# What makes a nanobody better against the TonB C-terminal domain-containing protein from Sunxiuqinia?

The target is the TonB C-terminal domain-containing protein from Sunxiuqinia, and the binder is a nanobody.

Target sequence: MLTLNTSSAQNQKEKEETVWLIASELPNFQYKSGSSMYESFALYVQDSLRLPAPECQGKVLVSFVVEKDSTISTVEIRQGLDNCPGYDKEVRRLLQSMPAWTPGKNNGETVRFSMRMPIIFQLKP

Starting nanobody: QVKLQQSGGGLVQPGGSLRLSCAASESIDGLIAMGWYRQAPGNQRELVATILFDGITLYADSVKGRFTISRDNAKNTVYLQMNNLEPGDTAVYYCNLVAYLVGFRVGDYWGQGTQVTVSS

This is the structural model for those sequences.
């Protein structure tokens, strides 16, 4: 047991500001005919992407916070494409434009949750 | 098609340990996550533990500190070490793998399930 527990008031304040990486219910995202959050996310990226030129391939690792009010904040490119100008900026744009998410929950309570997602760019048609 | 082969499971006394394994039939370039869900009779399937493409692990509150998920990339296998088992851990455990396929299509694969029973 970590000793991070403090007074009741301090615990409440820290809990409300906490961004969780672990939850009993993960955030969810429904987009078009996606049968899962992952498929929905991939469909959204496909529809929203304005492909930079010149085209590149590679993996971009992103994170973003799904807020308790269903909005997205704290968009970060954790690993970008260094030799591919425009990709990090475009990925940030499309993530910041996402429709509402269903927030995650811990023990029935809505939480702020940091999602981590890969986006894989391929040059083949 | 990616196939997931589960092994492990069985009957164990409270306080005991089990290790579940889930092997993918091939290496996955577009891996998003691999993990474990469980379903007890009359309940919805619930997340137990997941390991993300970048190695970050996530655990349900009910198993945190008792269960450990790990991955052996060379064997395309994920493991769930379950310690200090309780009767409430009794369920069918399912391995799950989610990955990008060609383009932005997503593959969502499930293992066959393995029974874990915690009883004296």
């Amino acid at each position: 047991m970590l000793t991070l527990n403090t007074s009741s008031a301090q615990n409440q304040k820290e809990k409300e500001e906490t961004v969780w990486l672990i939850a009993s219910e993960l955030p969810n995202f429904q987009y078009k005919s996606g049968s899962s959050m992952y498929e929905s996310f991939a469909l959204y990226v496909q529809d929203s992407l304005r492909l930079p030129a010149p085209e590149c391939q590679g993996k971009v690792l992103v994170s973003f916070v799904v807020e308790k009010d269903s909005t997205i904040s704290t968009v970060e490119i954790r690993q970008g494409l260094d030799n591919c100008p425009g990709y990090d900026k475009e990925v940030r744009r499309l993530l910041q434009s996402m429709p509402a998410w269903t927030p995650g929950k811990n023990n029935g309570e809505t939480v702020r949750f940091s999602m981590r997602m890969p986006i894989i760019f391929q040059l083949k048609p | 098609q990616v196939k997931l082969q589960q092994s492990g499971g069985g009957l164990v006394q409270p306080g005991g340990s089990l290790r579940l394994s889930c092997a993918a039939s091939e290496s996955i370039d577009g891996l998003i996550a691999m993990g474990w869900y469980r379903q007890a009779p009359g309940n919805q399937r619930e997340l137990v533990a997941t390991i993300l493409f970048d190695g970050i692990t996530l655990y349900a509150d009910s198993v945190k500190g008792r269960f450990t998920i790990s991955r052996d990339n060379a064997k395309n296998t994920v493991y769930l070490q379950m310690n200090n088992l309780e009767p409430g851990d009794t369920a069918v455990y399912y391995c799950n793998l989610v990955a990008y396929l060609v383009g932005f299509r997503v593959g969502d694969y499930w293992g066959q399930g393995t029974q874990v029973t915690v009883s004296s």

Every structure and every outcome below is a computer prediction, not a measurement, so whether any of these designs really binds is unknown.

## 1. I56D/Y59P

This variant, with two mutations in CDR2, comes out ahead of the starting design in the prediction and becomes the running best. In the starting design, the binder's Ile56 lies against the target's Arg116. Asp56 forms a salt bridge with that same arginine, which the binder's Asp54 already engages. Tyr59 makes only slight contact with the target's Ile22 and Ala23, and Pro59 keeps just the touch on Ile22. Elsewhere, binder Ile32 gains Met117 and Leu47 gains Ile22, while Phe104 loses Leu49. A plausible reason for the gain is charge: an acid suits Arg116 better than a greasy side chain does. Still, the two mutations came together, so neither can claim the result alone.

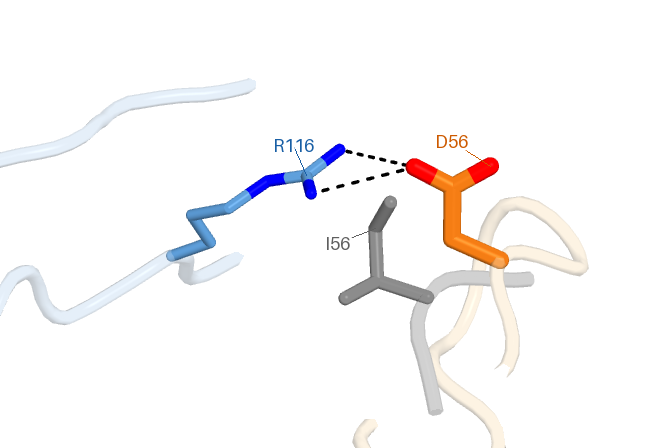
Close-up of I56D with the target's Arg116; the old side chain is gray, the new one orange and the target residue blue. Each close-up shows one of several predicted models, with close polar atoms joined by dashes; some don't hold up in repeat predictions, and the text doesn't count them.

## 2. Y100F/V102Y/D108E

All three mutations sit in CDR3, and the variant comes out behind the running best, which stays as it was. Tyr100 had contacted the target's Pro118 and Ile120, with its side chain hydrogen-bonded to the backbone of Pro118. Phe100 has no hydroxyl, so that bond goes, though the ring now also reaches Phe41 and Ala42. Val102 had only grazed Gln122, whereas Tyr102 lies across Leu123, Lys124 and Pro125. Glu108 loses the light touch that Asp108 had on Ser36. Away from the mutations, binder Leu47 lets go of Ile22 and Leu58 lets go of Leu21. The lost hydrogen bond may be part of the cost, but three changes at once leave the blame shared.

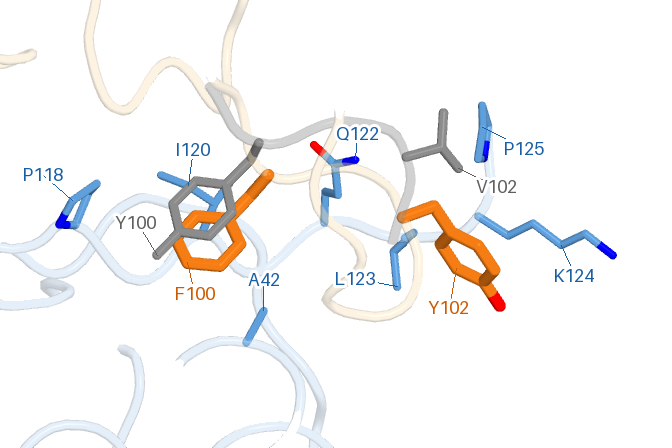
Close-up of Y100F and V102Y with the target's Ala42, Pro118, Ile120, Gln122, Leu123, Lys124 and Pro125.

## 3. A33N/V102Y

Here a CDR1 mutation joins the CDR3 tyrosine, and the variant comes out far behind in the prediction. The running best is unchanged. The model no longer settles on a trustworthy placement of the binder, so there are no new contacts to read. The old ones offer few clues: Ala33 had no lasting contact with the target, and Val102 only brushed Gln122. Nothing in those contacts explains so large a drop, or says which mutation is responsible.

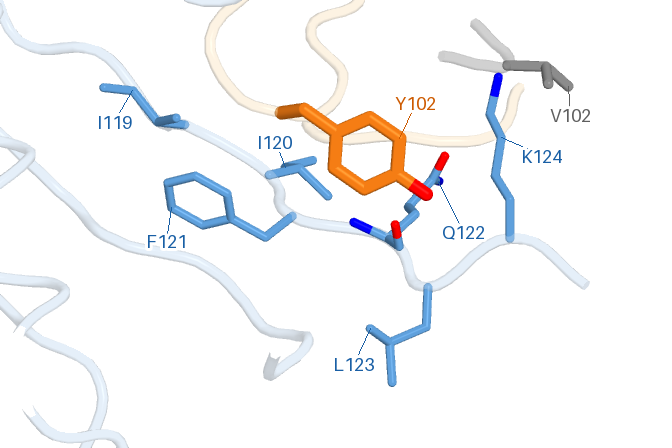
Close-up of V102Y, with the variant laid onto the earlier design's pose, and the target's Ile119, Ile120, Phe121, Gln122, Leu123 and Lys124.

## 4. P59Y/V102Y

Putting tyrosine back at 59 while also placing one at 102 leaves this variant far behind the running best, which carries on. The whole binder shifts on the target. Tyr59 touches Ile22 as lightly as Pro59 did, and Tyr102 finds no lasting partner. The shift costs contacts elsewhere: binder Ile32 and Phe53 both lose Met117, and Leu47 loses Ile22. One possible reading is that the bulkier side chain at 102 is hard to accommodate, but P59Y changed alongside it.

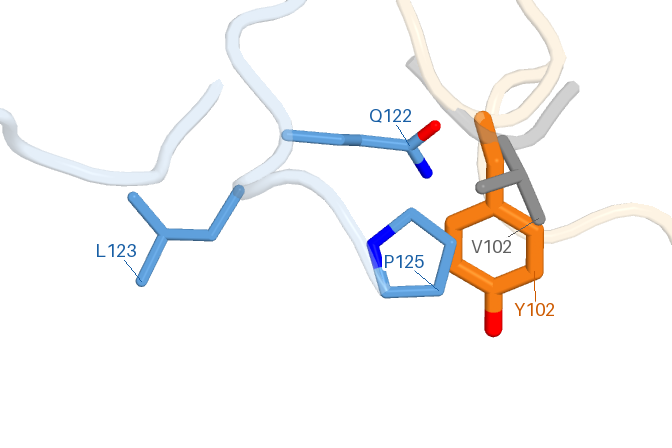
Close-up of V102Y, with the old binder laid onto the new pose, and the target's Gln122, Leu123 and Pro125.

## 5. D56I/P59Y/L101P

This variant comes out far behind, and the running best stands. Two of its mutations restore the starting residues in CDR2, and the third puts a proline in CDR3. D56I gives up the salt bridge with the target's Arg116, while positions 59 and 101 had made only slight contacts, with Ile22 and Gln122. No reliable pose is predicted. The starting design has the same Ile56 and Tyr59 and does get a pose, so L101P is the likelier culprit for losing it. Proline restricts the backbone, which may not suit this loop.

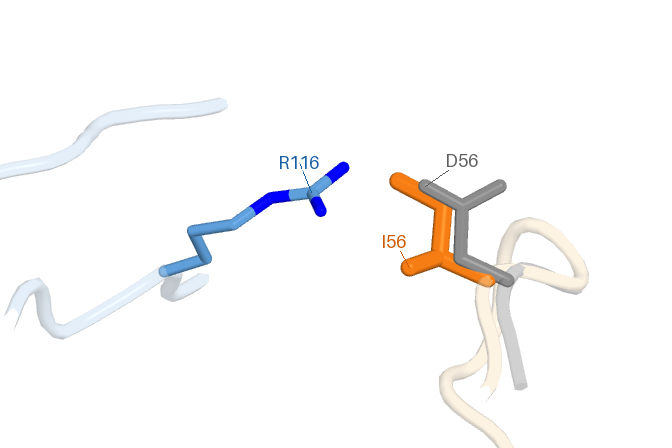
Close-up of D56I, with the variant laid onto the earlier design's pose, and the target's Arg116.

## 6. L52G/L58Q

Both mutations remove a leucine from CDR2, and the variant falls far behind in the prediction, leaving the running best in place. Leu52 had rested on the target's Arg116, and Leu58 on Leu21 and Ile22. Glycine has no side chain to offer at 52, and glutamine brings a polar group to a greasy patch at 58. Losing that hydrophobic contact is a reasonable explanation for the uncertain placement that results, though the pair can't be separated.

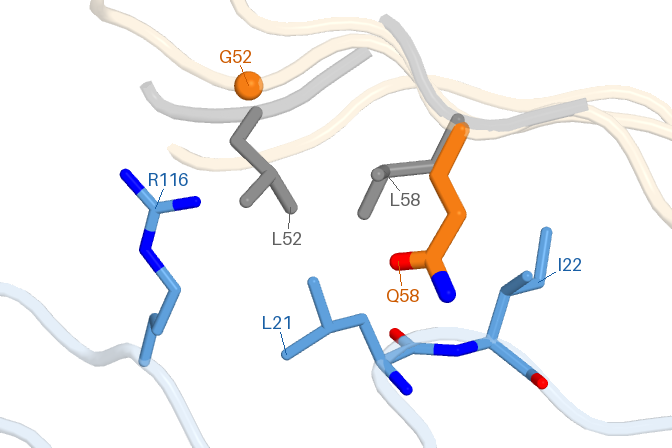
Close-up of L58Q and L52G, with the variant laid onto the earlier design's pose, and the target's Leu21, Ile22 and Arg116.

## 7. F104W/V106Y

With two larger aromatic residues in CDR3, this variant comes out far behind, so the running best doesn't change. Phe104 had contacted the target's Val45 and Gln46, and Val106 had contacted Tyr38 and Glu39, all on the target's helix. The model can't place the new version dependably. Extra bulk against the helix may be the problem, but with no dependable pose that stays a guess, and either mutation could be behind it.

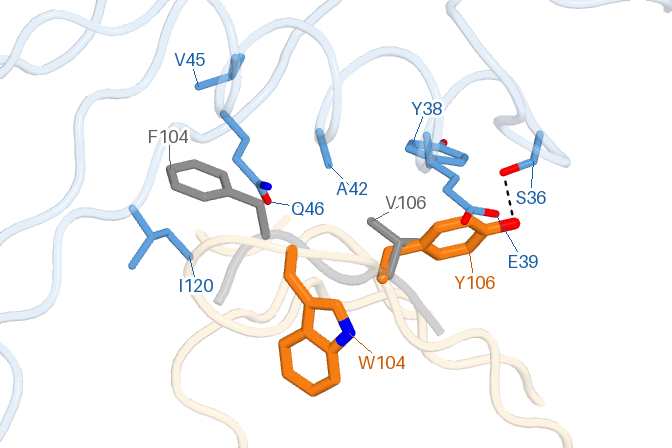
Close-up of F104W and V106Y with the target's Ser36, Tyr38, Glu39, Ala42, Val45, Gln46 and Ile120.

## 8. P59W/V102S

This CDR2 and CDR3 pair comes out behind the running best, which is kept. Trp59 does what Pro59 could not and settles firmly against the target's Ile22, where binder Lys64 joins it. But Leu47 and Leu58 both lose that same Ile22, and Ile32 loses Met117. Ser102 still only grazes Gln122. The large new ring may be displacing its neighbours rather than adding to them, so a better contact at one position need not mean a better interface.

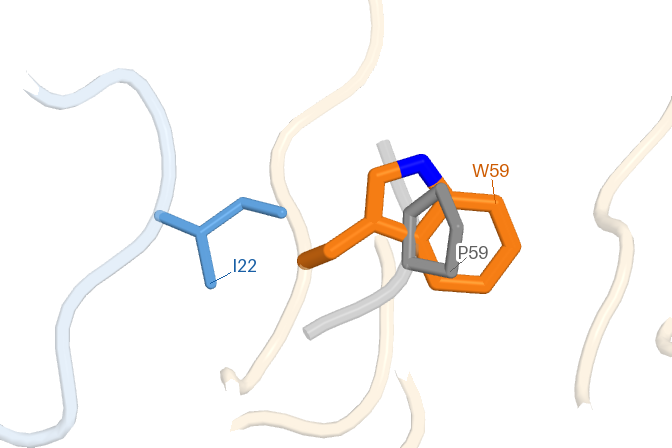
Close-up of P59W with the target's Ile22.

## 9. A33N/P59Y

Asparagine in CDR1 plus tyrosine back at 59 comes out far ahead in the prediction, and this variant is the new running best. It keeps Asp56. The mutated residues themselves do little: Asn33 lightly touches the target's Tyr38, and Tyr59 still only grazes Ile22. The larger changes are nearby. Binder Leu31 now reaches Pro118 and Ile120, and Tyr100 gains Tyr38, while Ile32 gives up Tyr38, Met117 and Pro118. The direct contacts don't explain so large a gain. Each of these mutations had fared badly alongside V102Y, which casts suspicion on Tyr102 without proving the case.

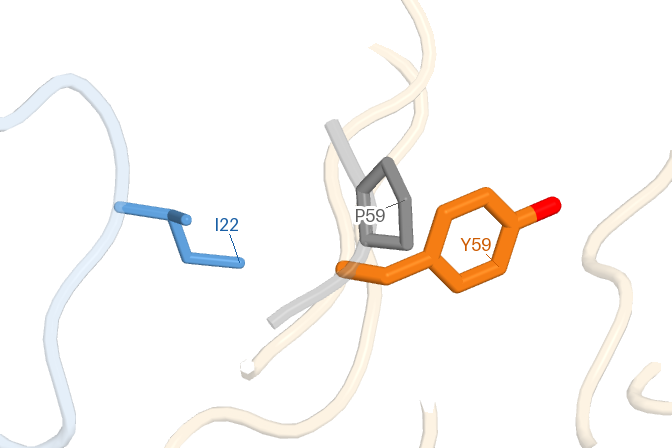
Close-up of P59Y with the target's Ile22.

## 10. L52D/V102S

This variant comes out far behind the new running best, which remains. In that design, Leu52 lightly touches the target's Arg116 and Val102 rests on Gln122. An acid at 52 might look attractive so near an arginine, yet no reliable pose emerges. V102S kept a pose in an earlier variant, so L52D is the stronger suspect, though the background has changed since. The contacts don't show why it would fail.

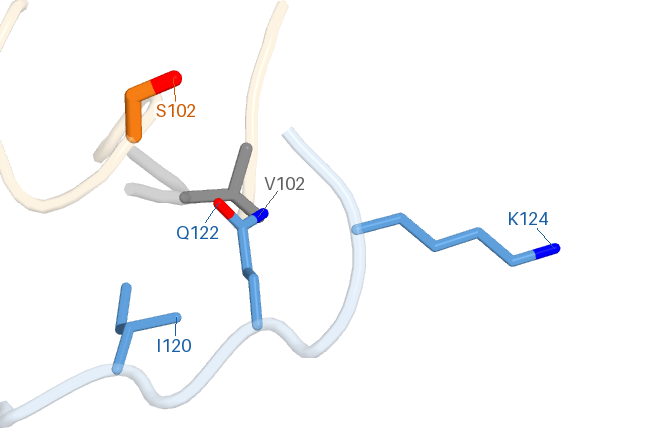
Close-up of V102S with the target's Ile120, Gln122 and Lys124.

## 11. L31I/L52I/Y59H

One CDR1 and two CDR2 mutations leave this variant far behind in the prediction, and the running best holds. Leu31 had contacted the target's Pro118 and Ile120, while Leu52 and Tyr59 only touched Arg116 and Ile22. The model loses its confident placement. Leucine and isoleucine are equally hydrophobic and the same size, differing only in shape, so the contacts give no clear reason for so heavy a loss.

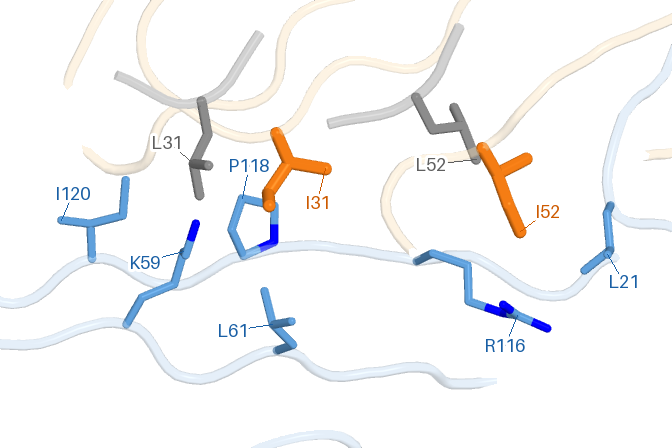
Close-up of L31I and L52I with the target's Leu21, Lys59, Leu61, Arg116, Pro118 and Ile120.

## 12. T50R/V98F/D108A

Spread over CDR2 and CDR3, these three mutations put the variant far behind, and the running best is retained. Thr50 had lightly touched the target's Ile22, Val98 had sat against Tyr38, and Asp108 had hydrogen-bonded to Ser36. Alanine can't make that last bond through its side chain, which is one likely cost. Since no trustworthy pose is predicted, the arginine and the larger phenylalanine may matter just as much.

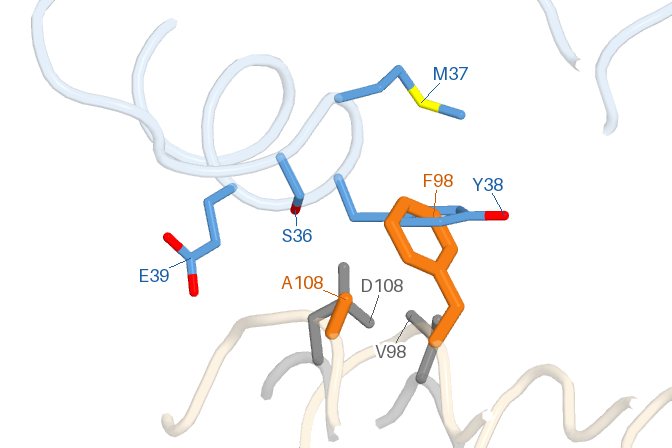
Close-up of V98F and D108A, with the variant laid onto the earlier design's pose, and the target's Ser36, Met37, Tyr38 and Glu39.

## 13. D56E/Y100L

This variant comes out far behind the running best, which is carried forward. Asp56 had been paired with the target's Arg116, and Glu56 keeps the negative charge on a longer side chain. Tyr100 had lain against Tyr38, Met117 and Pro118, and leucine replaces its aromatic ring with a smaller aliphatic group. The missing ring may be the greater loss, but the pose is unreliable and the two changes are not separated.

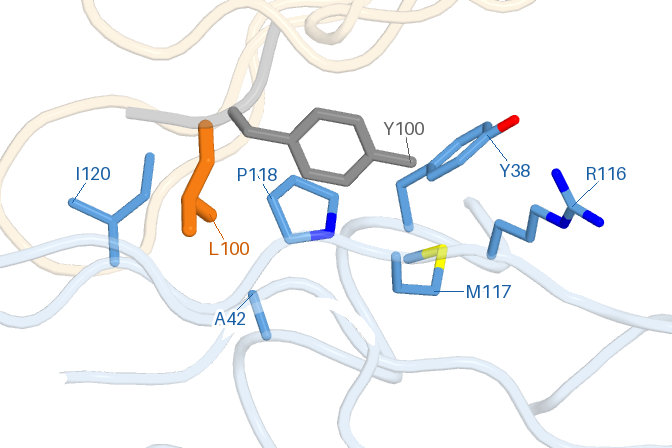
Close-up of Y100L with the target's Tyr38, Ala42, Arg116, Met117, Pro118 and Ile120.

## 14. F53H/D56S

Two CDR2 mutations put this variant far behind in the prediction, and the running best stays. Phe53 had covered the target's Leu61, Arg116, Met117 and Pro118, a broad contact for one side chain. Asp56 had held its salt bridge with Arg116. Histidine is more polar than phenylalanine, and serine carries no charge, so both replacements plausibly weaken what was there. The model finds no dependable pose, and the shares of blame are unknown.

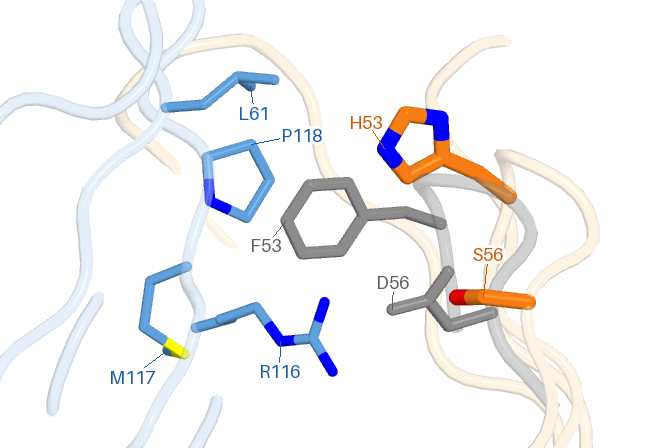
Close-up of F53H and D56S, with the variant laid onto the earlier design's pose, and the target's Leu61, Arg116, Met117 and Pro118.

## 15. Y100F/F104I/D108E

This CDR3 trio comes out ahead in the prediction and replaces the running best. Phe100 keeps Tyr100's contacts with the target's Tyr38, Met117 and Pro118. Ile104 gives up Leu49 but gains Ala42, and it holds on to Val45, Gln46, Ile119 and Phe121. Its backbone keeps a hydrogen bond to Gln46 and adds one with the backbone of Ile120, as does Gly103. Glu108 preserves the hydrogen bond to Ser36. Val102 also gains Ile120. The added backbone bonds may account for the improvement, though no single mutation can be credited. Y100F and D108E had appeared before in a losing variant, but with V102Y and on a different background.

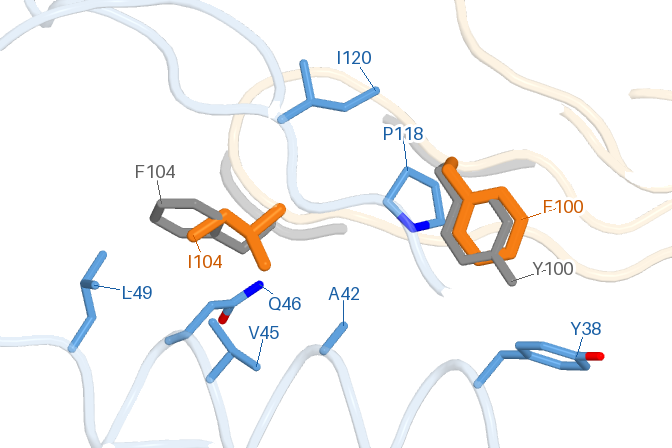
Close-up of F104I and Y100F with the target's Tyr38, Ala42, Val45, Gln46, Leu49, Pro118 and Ile120.

## The overall best

The last variant is the overall best, far ahead of the starting design in the prediction. It differs from the start by A33N, I56D, Y100F, F104I and D108E; position 59 is tyrosine again.

Best nanobody: QVKLQQSGGGLVQPGGSLRLSCAASESIDGLINMGWYRQAPGNQRELVATILFDGDTLYADSVKGRFTISRDNAKNTVYLQMNNLEPGDTAVYYCNLVAFLVGIRVGEYWGQGTQVTVSS

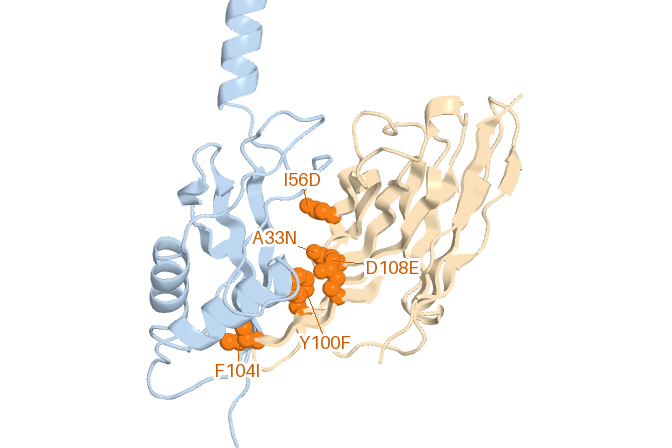
The whole final complex, with the target pale blue, the binder pale orange and the side chains that differ from the start shown as orange spheres.

## What this target wants from a binder

The predictions favor a mostly hydrophobic binder surface with acids placed to meet the target's Arg116. Asp56 is in both the first improvement and the overall best, and every variant that replaced it fell far behind, always with other mutations present. Asp54 pairs with the same arginine but was never varied.

Around that charge, keep the greasy contacts. Phe53 covers Leu61, Met117 and Pro118, Leu58 meets Leu21 and Ile22, and Leu31 reaches Pro118 and Ile120. Leu52 is worth keeping too: glycine, aspartate and isoleucine there all fell far behind, each in company.

In CDR3, position 100 favors an aromatic ring, either tyrosine or phenylalanine. Position 104 needs a hydrophobic side chain facing the helix around Val45 and Gln46; phenylalanine and isoleucine both serve, while tryptophan failed alongside V106Y. An acid at 108 can hold Ser36. Valine is the safest choice at 102, since tyrosine and serine appeared only in losing variants.

Asn33 with Tyr59 is favored as a pair, for reasons the contacts don't reveal. Be wary of proline at 101, and of judging a mutation by its own new contacts when its neighbours may lose theirs.